# Substitutions in a nanobody against general transcription factor II-I repeat domain-containing protein 1

Target sequence: GSSGSSGLREQVQDLFNKKYGEALGIKYPVQVPYKRIKSNPGSVIIEGLPPGIPFRKPCTFGSQNLERILAVADKIKFTVTRPFQGLIPKPDESGPSSG

Starting nanobody: QVQLVESGGGLVQTGGSLRLSCAASGRTDSLKTMGWFRQAPGKEREFVSSILWIDGNAFYANSVKGRFTISRDNAKNTVYLQMNSLKAEDTAVYYCAASSRFLIGDDLEDEYDYWGQGTQVTVSS

Computed backbone of the complex, before any changes:
Amino acid sequence: GSSGSSGLREQVQDLFNKKYGEALGIKYPVQVPYKRIKSNPGSVIIEGLPPGIPFRKPCTFGSQNLERILAVADKIKFTVTRPFQGLIPKPDESGPSSG
Amino acid sequence: QVQLVESGGGLVQTGGSLRLSCAASGRTDSLKTMGWFRQAPGKEREFVSSILWIDGNAFYANSVKGRFTISRDNAKNTVYLQMNSLKAEDTAVYYCAASSRFLIGDDLEDEYDYWGQGTQVTVSS
Repeated sequence: GSSGSSGLREQVQDLFNKKYGEALGIKYPVQVPYKRIKSNPGSVIIEGLPPGIPFRKPCTFGSQNLERILAVADKIKFTVTRPFQGLIPKPDESGPSSG
Repeated sequence: QVQLVESGGGLVQTGGSLRLSCAASGRTDSLKTMGWFRQAPGKEREFVSSILWIDGNAFYANSVKGRFTISRDNAKNTVYLQMNSLKAEDTAVYYCAASSRFLIGDDLEDEYDYWGQGTQVTVSS
């Protein structure tokens, strides 16, 4: 089935991306910028992880830790403390209304 | 597999305009983000602009915002980069890139799965 660490890894990946999107005010999952966070500690604050589990890319965890993360999914919260330089939305240009 | 083909590069005078196109083909239904990067001689490749396929939200490097506009044509799986008020420092090979993930930010180059071969833009004074 999908209970192997590969499937759990995807589920945690989706969870983190969803929570990161929420922290940006975005209604869809957004790729967590792991490289930038590692280089800029404190730029994104992650709360609610199980005791003893550091924030890391999901591919670095074994299945036991992945399961523990999923078990507390509703407690996980991302907070962005420093906006990234490329995050400047396009001015009000309504591209989707008619085509 | 996805193929990206850039077009529209060329030679233009300072202050001029140029429009780049990037057409995506193949298994394009999973693409979430398309963007432009550029590399000038002797410099590292740098983020220029990106657009999210779901809602058309666009992002720009500080060096180009207000001058460049990214847009998309969903029916043609094509993105465009309208480059206005061109400067000598805009001279570079411009690369189209695409990802199956929603990418926001300028330090995510390694998250783009597909890359075009590049198109030369040369701005002369």

All structures and binding outcomes here were predicted, and none was tested by experiment.

## I to M at 54, E to Q at 111

The first variant changed I to M at position 54 and E to Q at position 111 (numbered sequentially along the chain). In CDR2, I54 had rested against target Y28, while E111 in CDR3 met target Q31.

It ranked worse than the starting design, which remained the parent sequence. M54 kept its contact and new ones formed elsewhere, but Q111 only grazed target Q31, possibly explaining the decline.

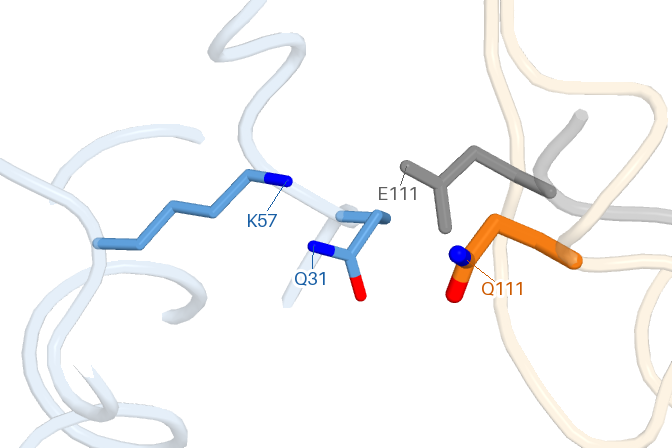
E to Q at position 111 near target Q31 and K57, with the old side chain gray, the new orange and target residues blue. These views use one predicted model apiece and draw its polar contacts as dashes; the text follows the consensus of the predictions, so the two can differ.

## F to L at 59, I to E at 104, D to T at 107

Next came F to L at position 59, I to E at position 104 and D to T at position 107. F59 had contacted target L87, I104 met target V30 and L87, and D107 skimmed target K35 and R36.

Predicted affinity fell sharply, and the nanobody could not be placed reliably. Putting a charge against hydrophobic residues was a plausible cause, though it was not isolated.

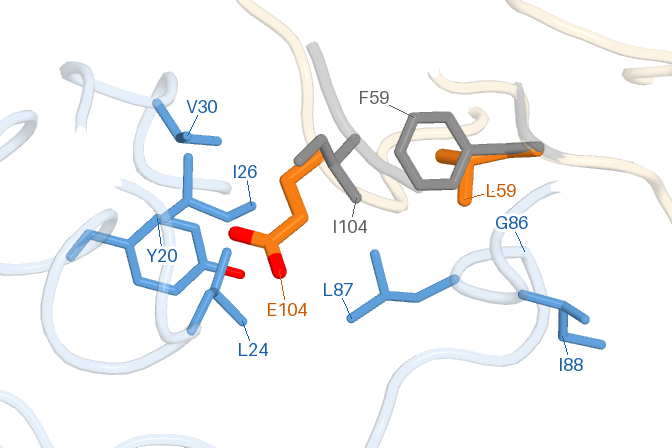
I to E at position 104 and F to L at position 59, overlaid on the parent pose near target V30 and L87.

## I to E at 54, F to L at 102, D to S at 106

This variant combined I to E at position 54, F to L at position 102 and D to S at position 106. I54 and F102 had both leaned on target Y28, and D106 formed a salt bridge with target R36.

It ranked far worse, with no dependable binding geometry. Poorer packing around the tyrosine and loss of the charge pair may both have contributed.

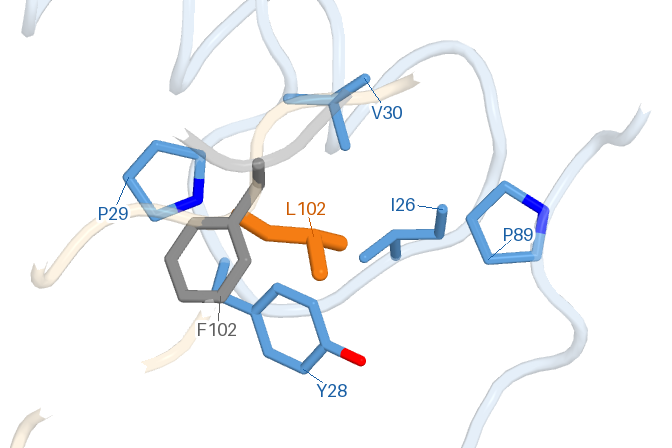
F to L at position 102, with target Y28, P29 and V30.

## D to S at 106, D to E at 110

D to S at position 106 returned, alongside D to E at position 110. D106 had paired with target R36, whereas D110 only brushed target K35.

By the model, this variant was much less likely to bind, and its placement was uncertain. Since position 110 kept its charge, removing the acid opposite target R36 seemed the likelier cause.

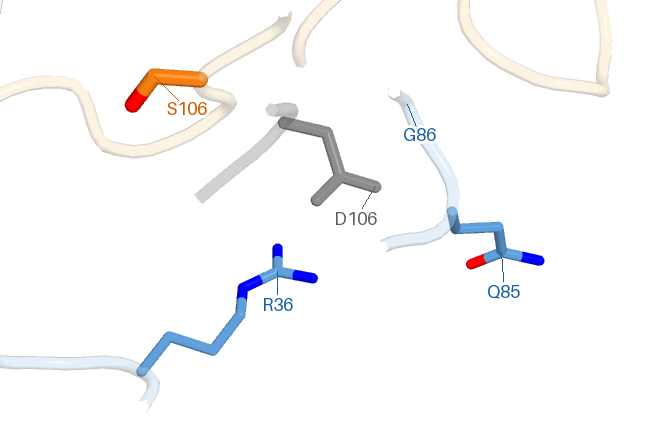
D to S at position 106, overlaid on the parent pose near target R36, Q85 and G86.

## N to L at 57, F to Y at 102

N to L at position 57 accompanied F to Y at position 102. N57 had lacked a steady partner, while F102 lay against target Y28 and shared a backbone hydrogen bond with target Q31.

The variant was predicted to bind better and became the parent sequence. Y102 preserved both interactions, and L57 reached target P89. That added nonpolar contact may have helped, but the two effects were not separated.

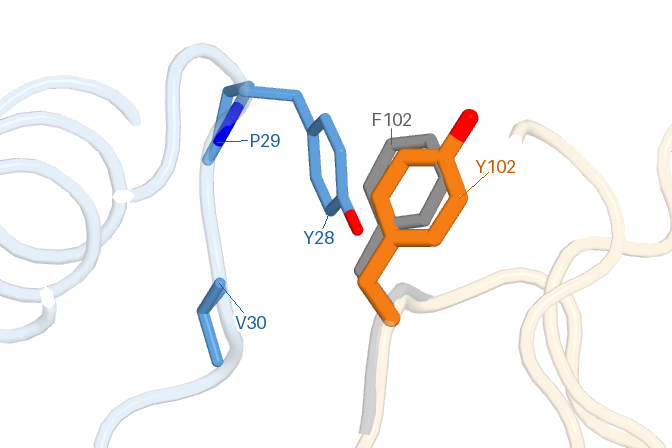
F to Y at position 102, with target Y28, P29 and V30.

## D to G at 106, L to M at 108

The substitutions were D to G at position 106 and L to M at position 108. D106 had engaged target R36 and Q85, and L108 sat against target P33.

Predicted affinity fell. The nanobody shifted, G106 made no stable contact, and M108 left the proline. Binder D107 picked up the salt bridge, so lost packing or a more flexible loop may have been responsible.

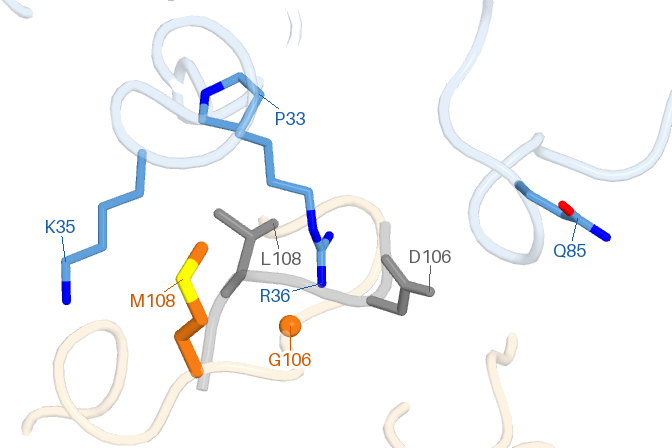
L to M at position 108 and D to G at position 106, with target P33, K35, R36 and Q85.

## R to K at 101, D to Y at 110

R to K at position 101 was paired with D to Y at position 110. The old residues had made glancing contact with target Q31 and K35, respectively.

The pair was predicted to be advantageous and was carried forward. K101 settled against target Q31, Y110 stayed peripheral, and the salt bridge to target R36 passed from D106 to D107. The loop may have fitted better in this arrangement.

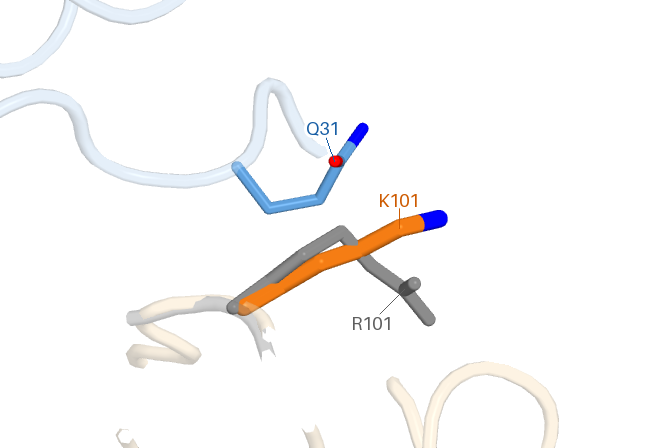
R to K at position 101, with target Q31.

## L to I at 52, W to L at 53, F to M at 59

CDR2 received L to I at position 52, W to L at position 53 and F to M at position 59. L52 had touched target Y28, W53 had no consistent partner, and F59 met target L87.

This variant ranked better and became the parent sequence. I52 held the tyrosine, L53 remained unengaged, and M59 covered target G86 and L87, although binder K101 loosened from target Q31. Flexible methionine perhaps followed the target loop more closely, but any of the three could have contributed.

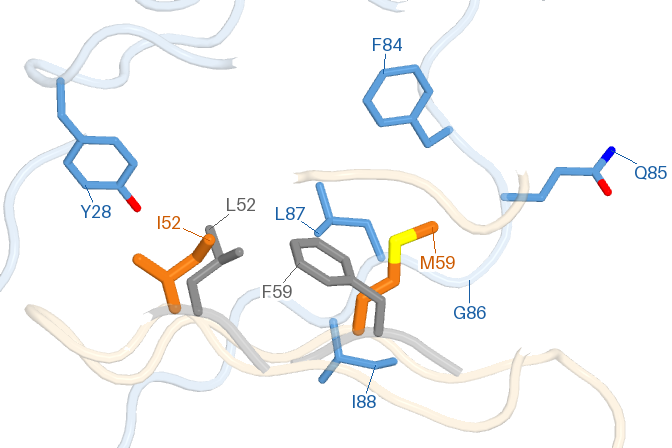
F to M at position 59 and L to I at position 52, with target Y28, G86 and L87.

## I to R at 52, K to Y at 101, I to Y at 104

This variant introduced I to R at position 52, K to Y at position 101 and I to Y at position 104. I52 had contacted target Y28, K101 grazed target Q31, and I104 nestled against target V30 and F84.

It was predicted to bind far worse, and no convincing complex emerged. Larger, more polar side chains may not have fitted where the isoleucines had been.

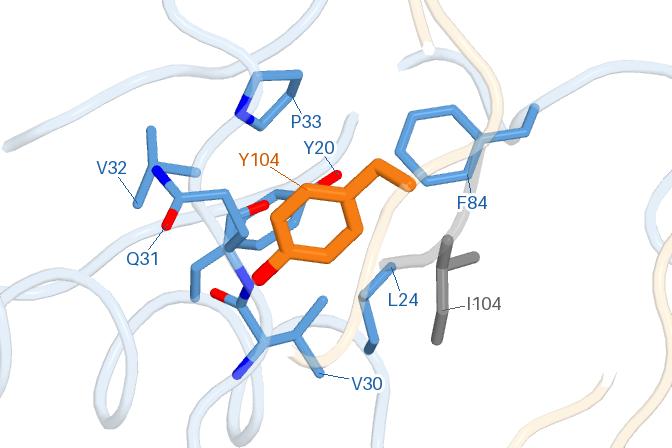
I to Y at position 104, overlaid on the parent pose near target V30 and F84.

## Y to N at 102, L to M at 103, Y to R at 110

CDR3 took Y to N at position 102, L to M at position 103 and Y to R at position 110. Y102 had lain against target Y28 and P29, L103 against target Q31, and Y110 against target K35.

Predicted affinity dropped steeply. N102 still touched target Y28 and hydrogen-bonded to the target backbone, and M103 kept its partner. R110 disengaged, however, and salt bridges from D107 to target R36 and from R72 to target D92 disappeared. Lost aromatic surface and repulsion near target K35 were plausible reasons.

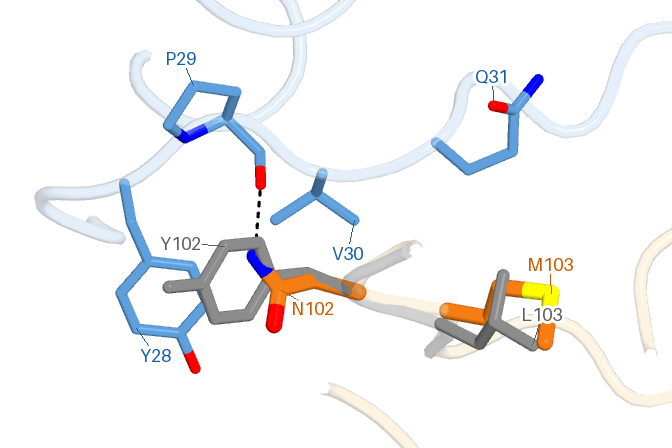
Y to N at position 102 and L to M at position 103, with target Y28 through Q31.

## K to F at 101, D to S at 107

K to F at position 101 came with D to S at position 107. K101 had lightly touched target Q31, while D107 held the salt bridge to target R36.

The combination was predicted to be very damaging. F101 made only faint contacts, S107 had no steady partner, and the nanobody shifted, losing the backbone hydrogen bond from A58 to target I88. This again suggested that target R36 favored an acidic partner.

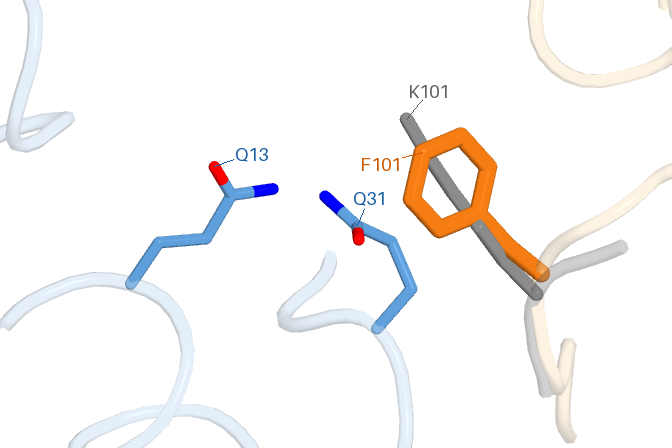
K to F at position 101, with target Q13 and Q31.

## D to I at 55, D to T at 106

Here the changes were D to I at position 55 and D to T at position 106. D55 had pressed against target Y28 and hydrogen-bonded to it, whereas D106 no longer had a regular partner.

The variant ranked far worse and could not be positioned with confidence. Isoleucine's side chain cannot hydrogen-bond, which made position 55 the stronger suspect.

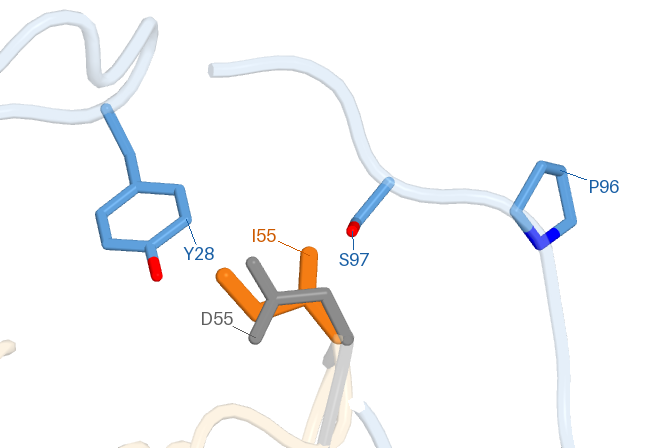
D to I at position 55, overlaid on the parent pose near target Y28, P96 and S97.

## G to R at 105, L to I at 108

G to R at position 105 joined L to I at position 108. G105 had skimmed target R36 and F84, and L108 rested on target P33.

The model made binding much less likely. R105 reached target P33, R36 and F84 but put its positive charge beside that arginine, probably at a cost. I108 largely withdrew from the proline, and binder R72 lost its salt bridge.

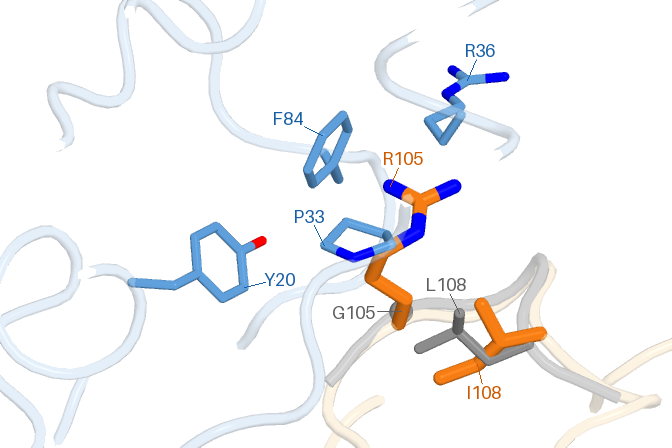
G to R at position 105 and L to I at position 108, with target P33, R36 and F84.

## I to N at 52, Y to F at 102

I to N at position 52 was combined with a reversion, Y to F at position 102. Both old residues had contacted target Y28.

Predicted affinity fell greatly. F102 retained the contacts of Y102, N52 traded packing for a hydrogen bond to target Y28, and binder R72 lost its salt bridge. A polar bond was perhaps a poor replacement for nonpolar contact, although the reversion could also have mattered.

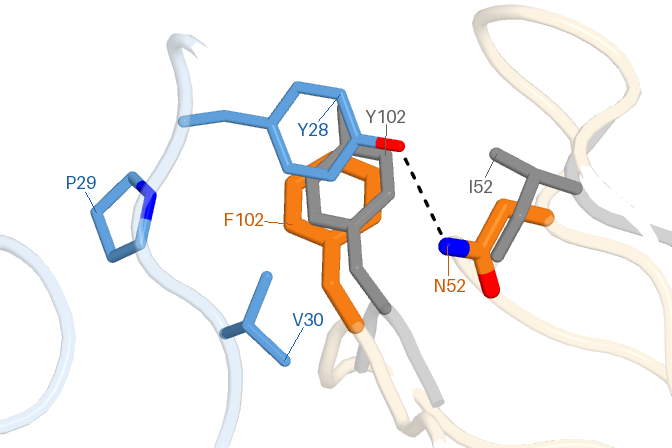
Y to F at position 102 and I to N at position 52, with target Y28, P29 and V30.

## D to N at 55, A to T at 58

This variant carried D to N at position 55 and A to T at position 58. D55 had hydrogen-bonded to target Y28, and the A58 backbone to that of target I88.

It was predicted to bind much worse. Both bonds survived, but N55 no longer pressed against the tyrosine, and binder R72 lost its salt bridge. These differences did not clearly explain so large a decline.

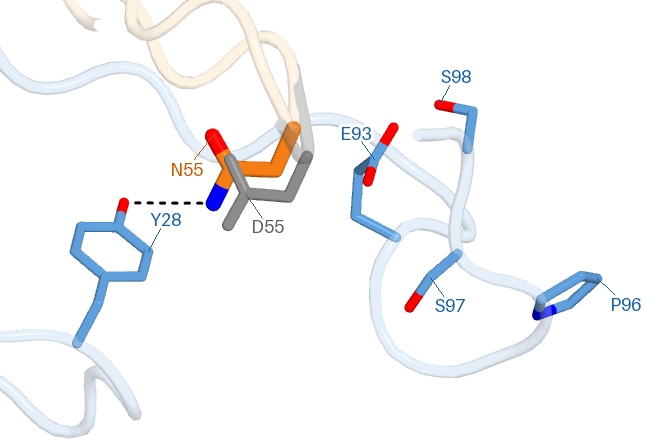
D to N at position 55, with target Y28, E93 and P96 through S98.

## K to E at 101, G to L at 105

K to E at position 101 was tried with G to L at position 105. K101 had brushed target Q31, as G105 had target R36 and F84.

The pair ranked far worse. E101 stayed marginal, L105 gained contact with target P33 and F84, and binder R72 lost its salt bridge. Charge reversal or loss of glycine's backbone freedom may have outweighed the added packing.

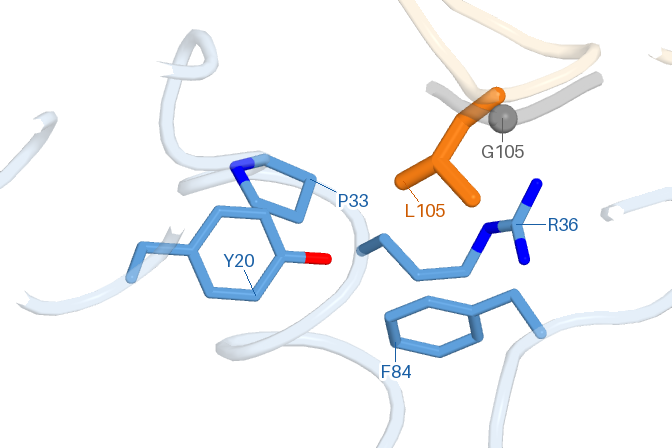
G to L at position 105, with target P33, R36 and F84.

## The resulting design and what the predictions favored

The best design came from the substitutions at positions 52, 53 and 59, and it also carried L57, K101, Y102 and Y110. It ranked far better than the start, with a confidently predicted interface.

Final sequence: QVQLVESGGGLVQTGGSLRLSCAASGRTDSLKTMGWFRQAPGKEREFVSSIILIDGLAMYANSVKGRFTISRDNAKNTVYLQMNSLKAEDTAVYYCAASSKYLIGDDLEYEYDYWGQGTQVTVSS

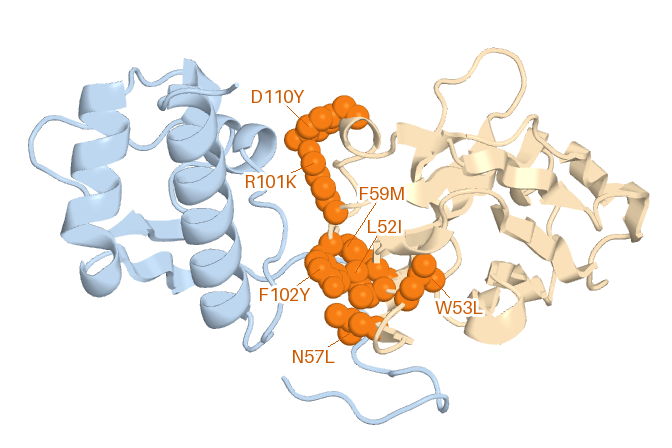
The final complex, with the target pale blue, the binder pale orange and substituted side chains as orange spheres.

The predictions favored surrounding target Y28 with nonpolar I52 and I54, hydrogen-bonding D55 and an aromatic residue at position 102. They also favored hydrophobic M59 against target G86 and L87, I104 against target V30 and F84, and L108 against target P33. Backbone hydrogen bonds tied binder positions 58, 60 and 102 to target I88, G86 and Q31. Salt bridges joined D107 to target R36 and framework R72 to target D92.

Judging from these combined substitutions, the predictions disfavored polar or charged replacements at positions 52 and 104, bulk in place of G105, positive charge near target K35 and R36, and removal of D55 or the acid paired with target R36.